Editing a minibinder against a Mesorhizobium DUF6881 protein

The target is a DUF6881 domain-containing protein from an unclassified Mesorhizobium, and the sequence used may be just one domain of it. Its site spans several strands and their surrounding loops, mixing hydrophobic side chains with many acidic ones.

Target sequence: MRYLKVMSNLNQDDVPVTTFHEVDDDDFESRKIEIYPDSTIEMASYGMQTKESGLSPEKFEAIDEINALQGFDAAEMAKEEFERQWDLASNYIRNK

Starting binder, 92 residues: SREELLRRFLREMRPAERSPSALRAIVEIFRLKREGKLPPSSIRERRFKRLFRVLVEEAGVPEEAADLFYEVVSDKELAERALRRYERVLRR

Structure prediction before any mutation:
Amino acid sequence: MRYLKVMSNLNQDDVPVTTFHEVDDDDFESRKIEIYPDSTIEMASYGMQTKESGLSPEKFEAIDEINALQGFDAAEMAKEEFERQWDLASNYIRNK
Amino acid sequence: SREELLRRFLREMRPAERSPSALRAIVEIFRLKREGKLPPSSIRERRFKRLFRVLVEEAGVPEEAADLFYEVVSDKELAERALRRYERVLRR
């Protein structure tokens, strides 16, 4: 498992400002959090997804490939920070 | 084969060719792909879910076409060929 944070400055309402990804050893995302410009949050995992989210069926891109795109910035993150963000997002969805 | 994939895609998406708004939305996606501006698949799900809801509900595209759309969009060469087709359709 590896954990990634992606940020975007495109300012489009259908592209997240920030995403957090858990990616398995086969390069498929297993959990994802998406934060949108209007502060709404979408989440996805195996067997669960919020209304406008879902796990990508494609292999996750290399960090260098994402960073080559204009308007995107990707970096690795700690598992512990991902779990914290997952818990925060889960509480947000549960309490909204 | 890639030829078969593109042919199936264009067949399933044929209802969208009769909807100017659906066709323009599809063309926009493929133009972004050509220009290297289409967000990665892992961070564009809201965009694609909104697109496919319109294609299915308003244009009558079968739900099964979504998988073909992902495959064609992900292939640089097939995406370019699809774009050229749809640009010709728009000019009619």

Every structure and binding outcome here comes from computation, and none has been measured. The binder meets the site mainly through its third helix and the preceding loop. Each variant is built on, and compared with, the best design so far, called the incumbent. Edited residues always belong to the binder, and the residues they contact to the target.

The first variant changes Ile43 to Phe in the third helix, where isoleucine rests against the target's Thr19 and Phe72. The predicted consequence is strengthened binding. Phenylalanine keeps both partners and adds Val6, His21 and Phe60, so the larger ring probably fills a pocket that isoleucine only partly occupies. Elsewhere, binder Ser42 gains a hydrogen bond to target Glu29. Phe43 joins the incumbent.

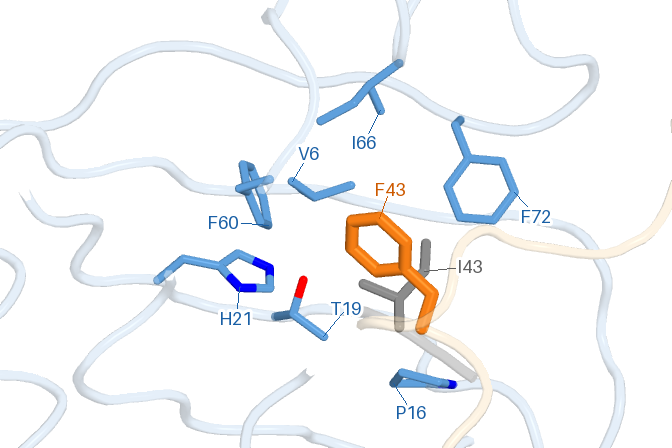
Ile43 to Phe among target Val6, Thr19, His21, Phe60 and Phe72, with the old side chain gray, the new one orange and target residues blue. The close-ups each come from a single predicted structure, whose polar contacts are dashed; the description keeps to bonds found in a majority of the models.

Next come Pro40 to Asn and Ser42 to Asp. The loop proline lies against target Glu61 and Leu69, while the serine hydrogen-bonds to Glu29, touches Phe60 and makes a backbone hydrogen bond with Lys32. In this binder, the pair sharply reduces predicted binding. No reliable complex emerges. Aspartate may be repelled by Glu29, though losing the rigid proline could also matter.

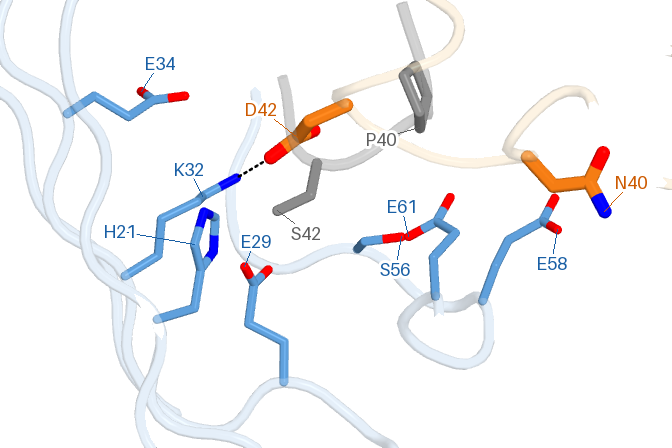
Ser42 to Asp and Pro40 to Asn, near target Glu29, Lys32 and Glu61.

Another variant pairs Phe43 to Leu, in the pocket, with Lys49 to Ser. The lysine, farther along the helix, touches target Glu52 and Ser53 and hydrogen-bonds to the Ser53 backbone. Predicted binding is likely worse than the incumbent's. Leucine misses His21 and Phe60, and serine keeps only Glu52. Both smaller side chains give up contacts, so either could be responsible.

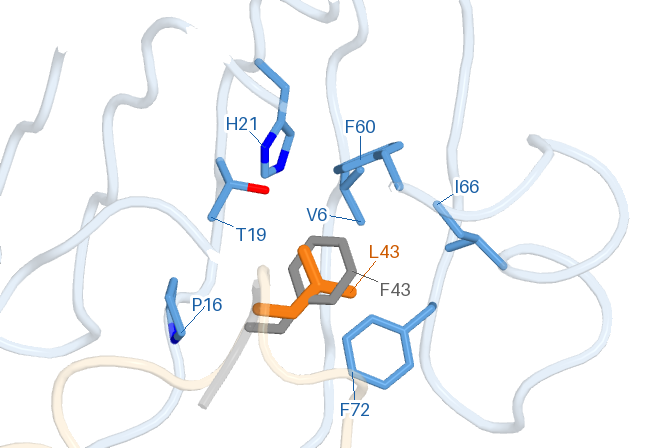
Phe43 to Leu, with target Val6, Thr19, His21, Phe60 and Phe72.

Phe43 to Leu is then combined with Ser42 to Trp, replacing both the pocket ring and the serine that bonds to target Glu29. The modelled consequence is weakened binding. Neither new residue holds a steady contact. Since leucine reached the pocket in the previous variant, the bulky tryptophan may be keeping this end of the helix from seating.

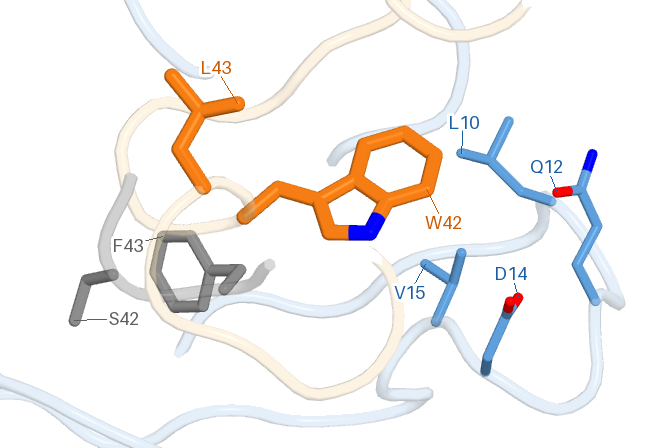
Ser42 to Trp and Phe43 to Leu, with the old binder laid onto the new pose, near target Leu10, Gln12, Asp14 and Val15.

Ser42 to Asp returns alongside Lys49 to Gln, altering the partners of target Glu29 and Ser53. Together, they are predicted to reduce binding severely. The binder finds no dependable placement. Both Asp42 variants behave this way, which suggests a charge clash with Glu29, although aspartate is never tried alone.

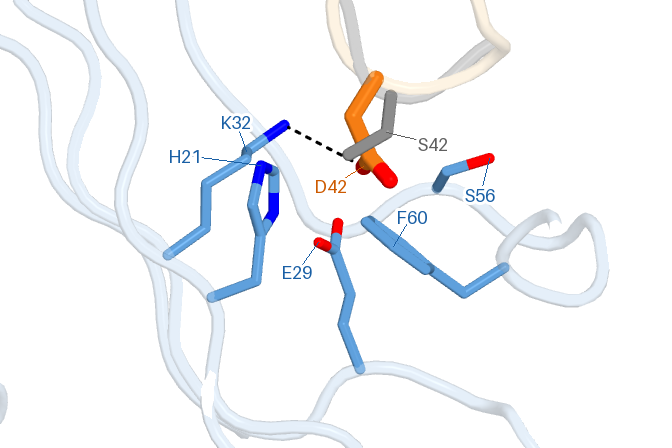
Ser42 to Asp, beside target Glu29, Lys32 and Phe60.

The next edits are Glu45 to Leu and Arg47 to Lys, both in the third helix. The glutamate lies on target Ser53 and Gly54, and the arginine hydrogen-bonds to Gln12 and forms a salt bridge with Asp14. Computed binding is likely better than the incumbent's. Lysine preserves arginine's contacts, leucine touches Gly54, and binder Pro39 gains contact with target Leu10 and Val15. Removing a negative charge near an acidic surface may help, but the edits cannot be credited separately. Both are carried forward.

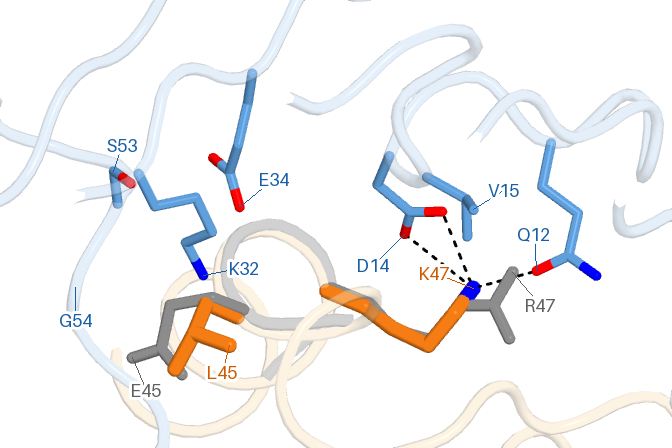
Arg47 to Lys and Glu45 to Leu, with target Gln12, Asp14, Ser53 and Gly54.

Lys47 to Gln and Lys49 to Tyr replace the lysines that engage target Gln12 and Asp14, and Glu52 and Ser53, respectively. The predicted result is greatly weakened binding. Glutamine retains the Gln12 hydrogen bond but loses Asp14, and tyrosine touches only Glu52. Removing two positive charges probably costs attraction to these acidic loops.

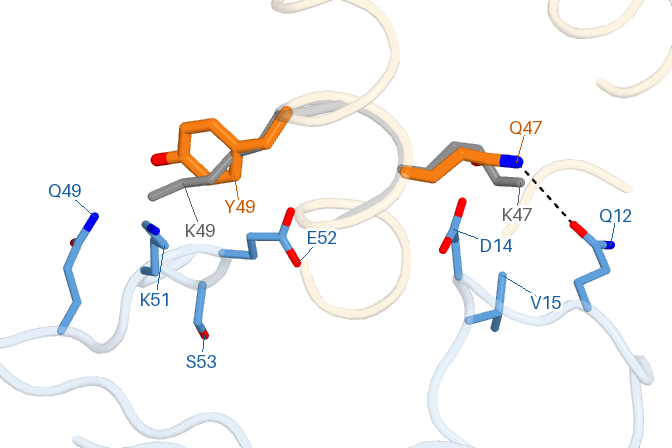
Lys49 to Tyr and Lys47 to Gln, with target Gln12, Asp14, Glu52 and Ser53.

Lys47 to Glu reverses the charge facing target Asp14, and comes with Ser74 to Gln, at a fourth-helix position that only grazes target Glu58. In this binder, the edits cut predicted binding steeply. The complex cannot be modelled with confidence. Turning a salt bridge into a meeting of like charges is the likelier cause.

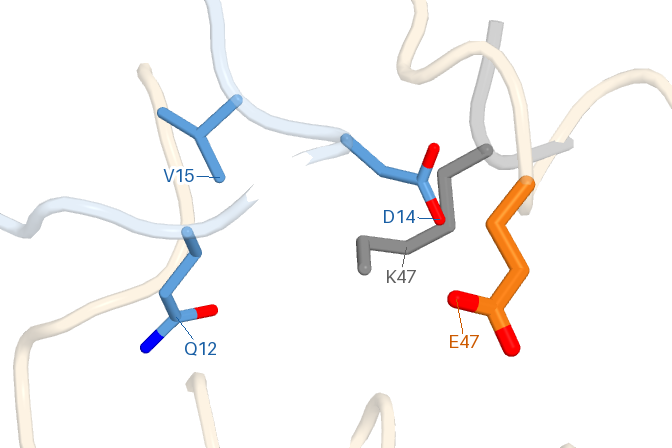
Lys47 to Glu, near target Gln12, Asp14 and Val15.

Pro40 to Glu and Ser41 to Arg sit where the loop enters the third helix. Proline touches target Glu61 and Leu69, while serine hydrogen-bonds to Ser56 and lies against Glu58. Expected binding is far worse than the incumbent's. No trustworthy arrangement appears. Glutamate may repel Glu61, and arginine, despite a suitable charge, may be too large for the serine's place.

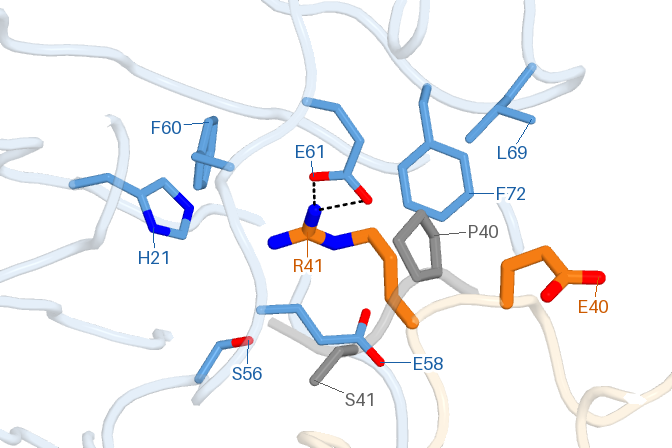
Ser41 to Arg and Pro40 to Glu, with target Ser56, Glu58, Glu61 and Leu69.

Arg46 to Phe is made alone. This mid-helix arginine forms salt bridges with target Glu42 and Glu52, hydrogen-bonds to Thr40 and touches Asp14 and Tyr36. The computed consequence is much weaker binding. The binder has no convincing position on the target. A phenyl ring offers neither charge nor hydrogen-bond donors, so it presumably leaves this polar cluster unsatisfied.

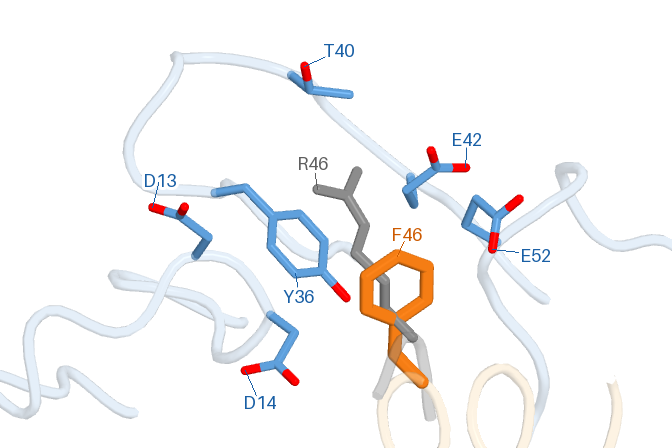
Arg46 to Phe, among target Asp14, Tyr36, Thr40, Glu42 and Glu52.

The following variant makes Arg14 to Glu, at a first-helix position without steady target contact, and Leu45 to Ile, over target Gly54. The pair boosts predicted binding. Glu14 also stays off the target, while isoleucine touches Ser53 as well as Gly54. Its branched shape may fit this loop better, but so small a contact change does not settle which edit helps. Both enter the incumbent.

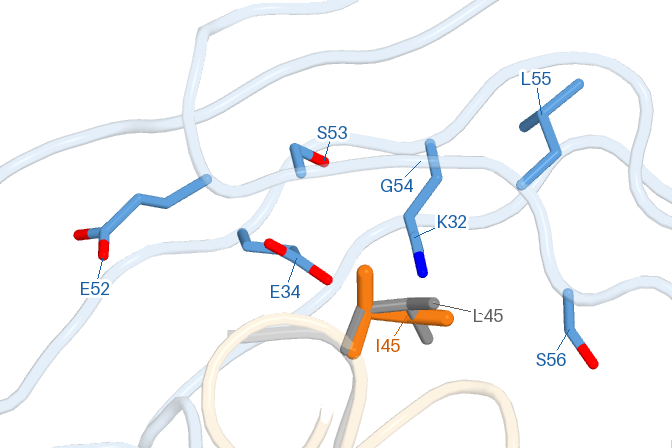
Leu45 to Ile, beside target Ser53 and Gly54.

Pro39 to Ile and Lys49 to Pro come next. The loop proline nestles against target Leu10, Val15 and Phe72, and the lysine touches Glu52 and bonds to the Ser53 backbone. Modelled binding falls far below the incumbent's. No reliable complex forms. Proline within a helix removes a backbone hydrogen bond and may distort it, while the edit at 39 may reshape the loop.

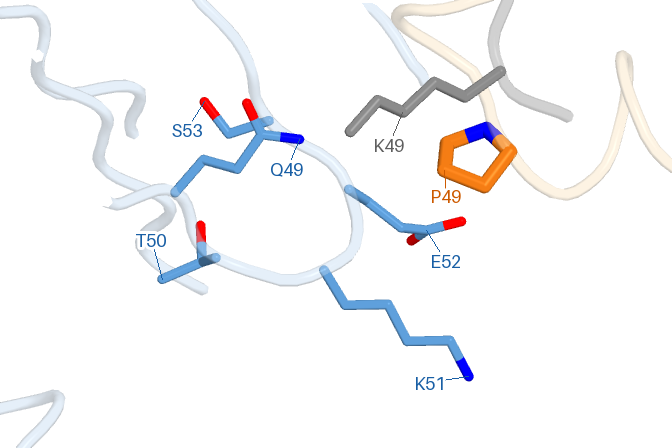
Lys49 to Pro, with the variant laid onto the earlier design's pose, near target Glu52 and Ser53.

Ile45 to His and Lys49 to Val change both residues that meet target Ser53. The predicted consequence is a large loss of binding. The binder shifts, with histidine now against Pro16 and valine touching only Glu52. Valine's side chain cannot hydrogen-bond, and releasing the Ser53 and Gly54 stretch may let the helix slide.

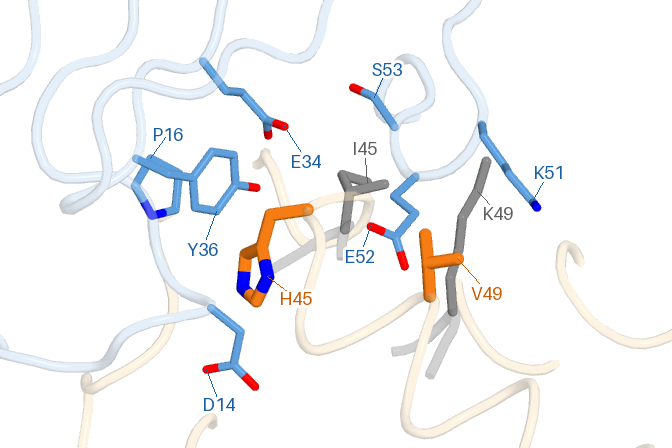
Ile45 to His and Lys49 to Val, with target Pro16, Glu52 and Ser53.

Arg44 to Asp, at a helix position just brushing target Glu58, accompanies Lys47 to Arg, opposite Gln12 and Asp14. In this binder, they strongly reduce expected binding. The placement becomes uncertain. Arg47 made the same contacts as lysine in earlier designs, so suspicion falls on Asp44, which brings negative charge near Glu58.

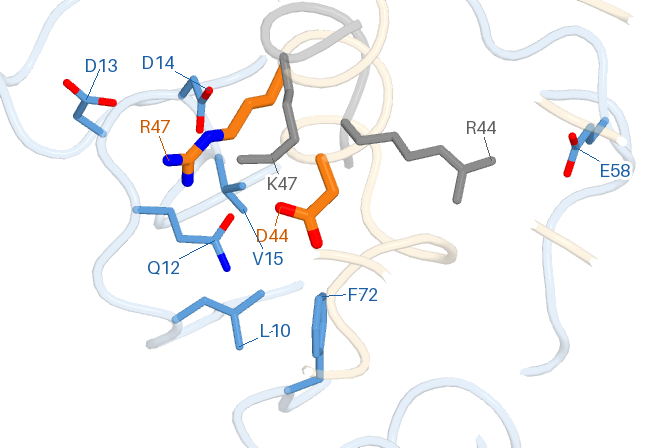
Lys47 to Arg and Arg44 to Asp, with the variant laid onto the earlier design's pose, near target Gln12, Asp14 and Glu58.

Arg81 to Glu reverses a charge in the fifth helix, where arginine has no lasting target contact. Predicted binding is about equal to the incumbent's. Glutamate makes no steady contact either, and is probably too distant to matter. The edit is not kept.

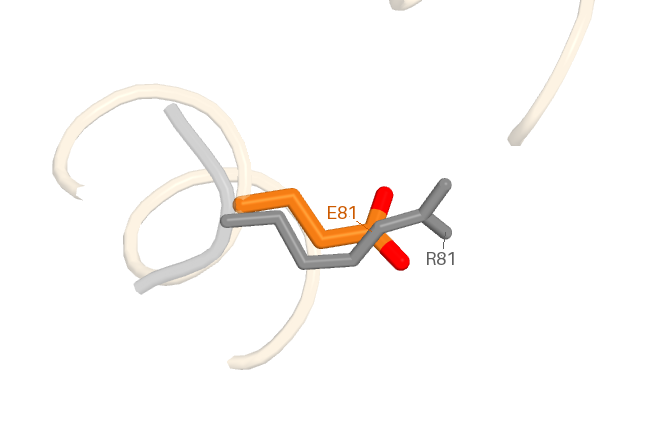
Arg81 to Glu, with no target residue close enough to draw.

Tyr86 to Phe removes a hydroxyl from another fifth-helix residue that stays clear of the target. The computed consequence is roughly preserved binding. Phenylalanine also lies outside the interface, which probably explains the indifference. The incumbent stands.

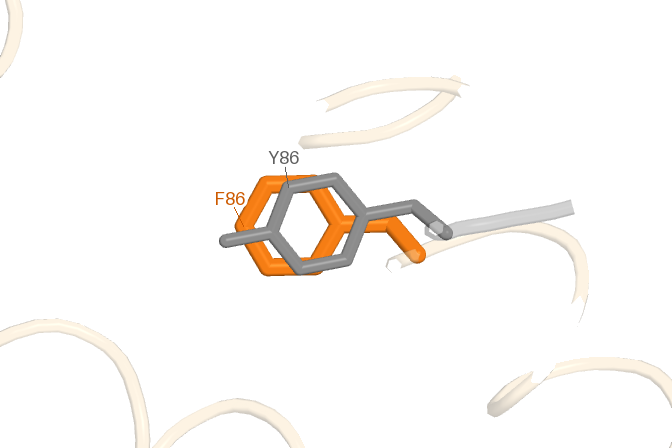
Tyr86 to Phe, with no target residue near enough to show.

Pro39 to Ser and Pro40 to Glu replace both loop prolines, which together cover target Leu10, Val15, Glu61, Leu69 and Phe72. The pair drastically reduces predicted binding. No credible docked structure results. Two polar, more flexible residues probably sacrifice both hydrophobic contact and loop shape.

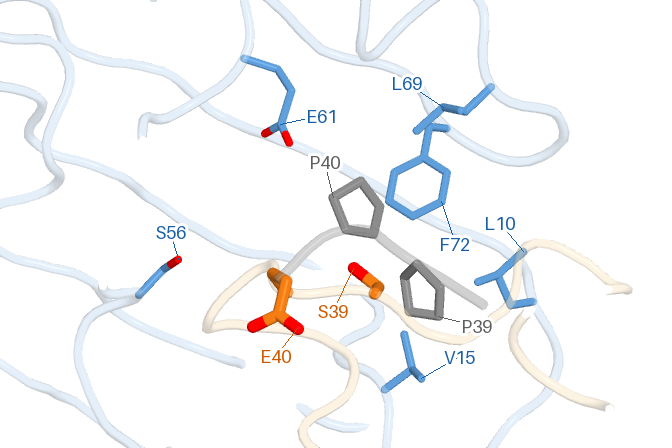
Pro40 to Glu and Pro39 to Ser, with the variant laid onto the earlier design's pose, near target Leu10, Val15, Glu61, Leu69 and Phe72.

Phe43 to Ile, in the pocket, is paired with Arg53 to Thr, replacing a third-helix residue that forms a salt bridge with target Glu52. Modelled binding is likely worse than the incumbent's. Isoleucine touches only Val6 and Pro16, and threonine has no steady partner. This agrees with the earlier preference for phenylalanine, though the lost salt bridge may contribute.

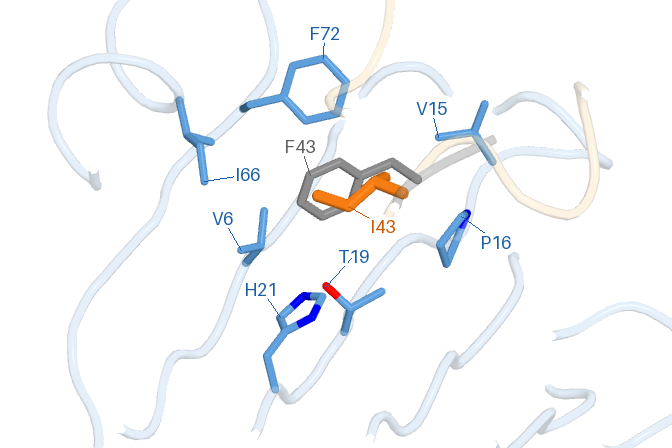
Phe43 to Ile, with target Val6, Pro16, Thr19, His21 and Phe72.

The best design overall is the incumbent carrying Arg14 to Glu, Ile43 to Phe, Glu45 to Ile (by way of Leu) and Arg47 to Lys. Its interface is modelled confidently, and it is predicted to bind far better than the start.

Final binder: SREELLRRFLREMEPAERSPSALRAIVEIFRLKREGKLPPSSFRIRKFKRLFRVLVEEAGVPEEAADLFYEVVSDKELAERALRRYERVLRR

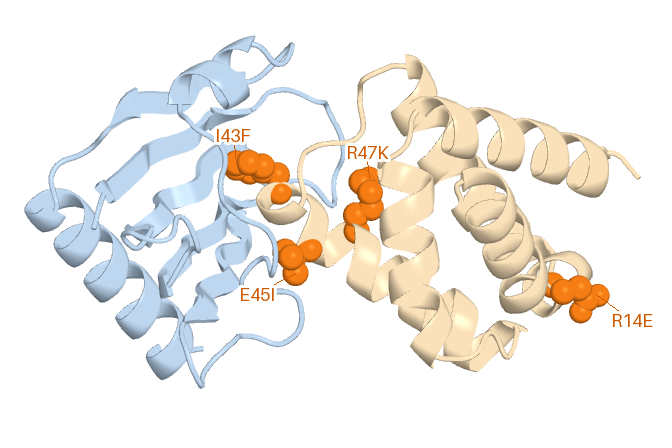
The whole final complex, with the target pale blue, the binder pale orange and the side chains that differ from the start as orange spheres.

Against this target, the predictions favor an aromatic anchor at binder position 43, filling the pocket of target Val6, Thr19, His21, Phe60 and Phe72, and an arginine at 46, reaching target Thr40, Glu42 and Glu52. These two preferences rest on single edits.

The other preferences are less certain because they come from paired edits. In the binder, the predictions favor prolines at 39 and 40, small hydrogen-bonding serines at 41 and 42, and an aliphatic residue such as isoleucine at 45. They also favor positive side chains along the helix, at 47 for target Asp14 and at 49 and 53 for the loop around target Glu52, which binder Arg50 engages too. They argue against acidic residues at 40, 42, 44 and 47, bulk at 41 and 42, and proline within the contact helix, while the fifth-helix edits tried make little difference.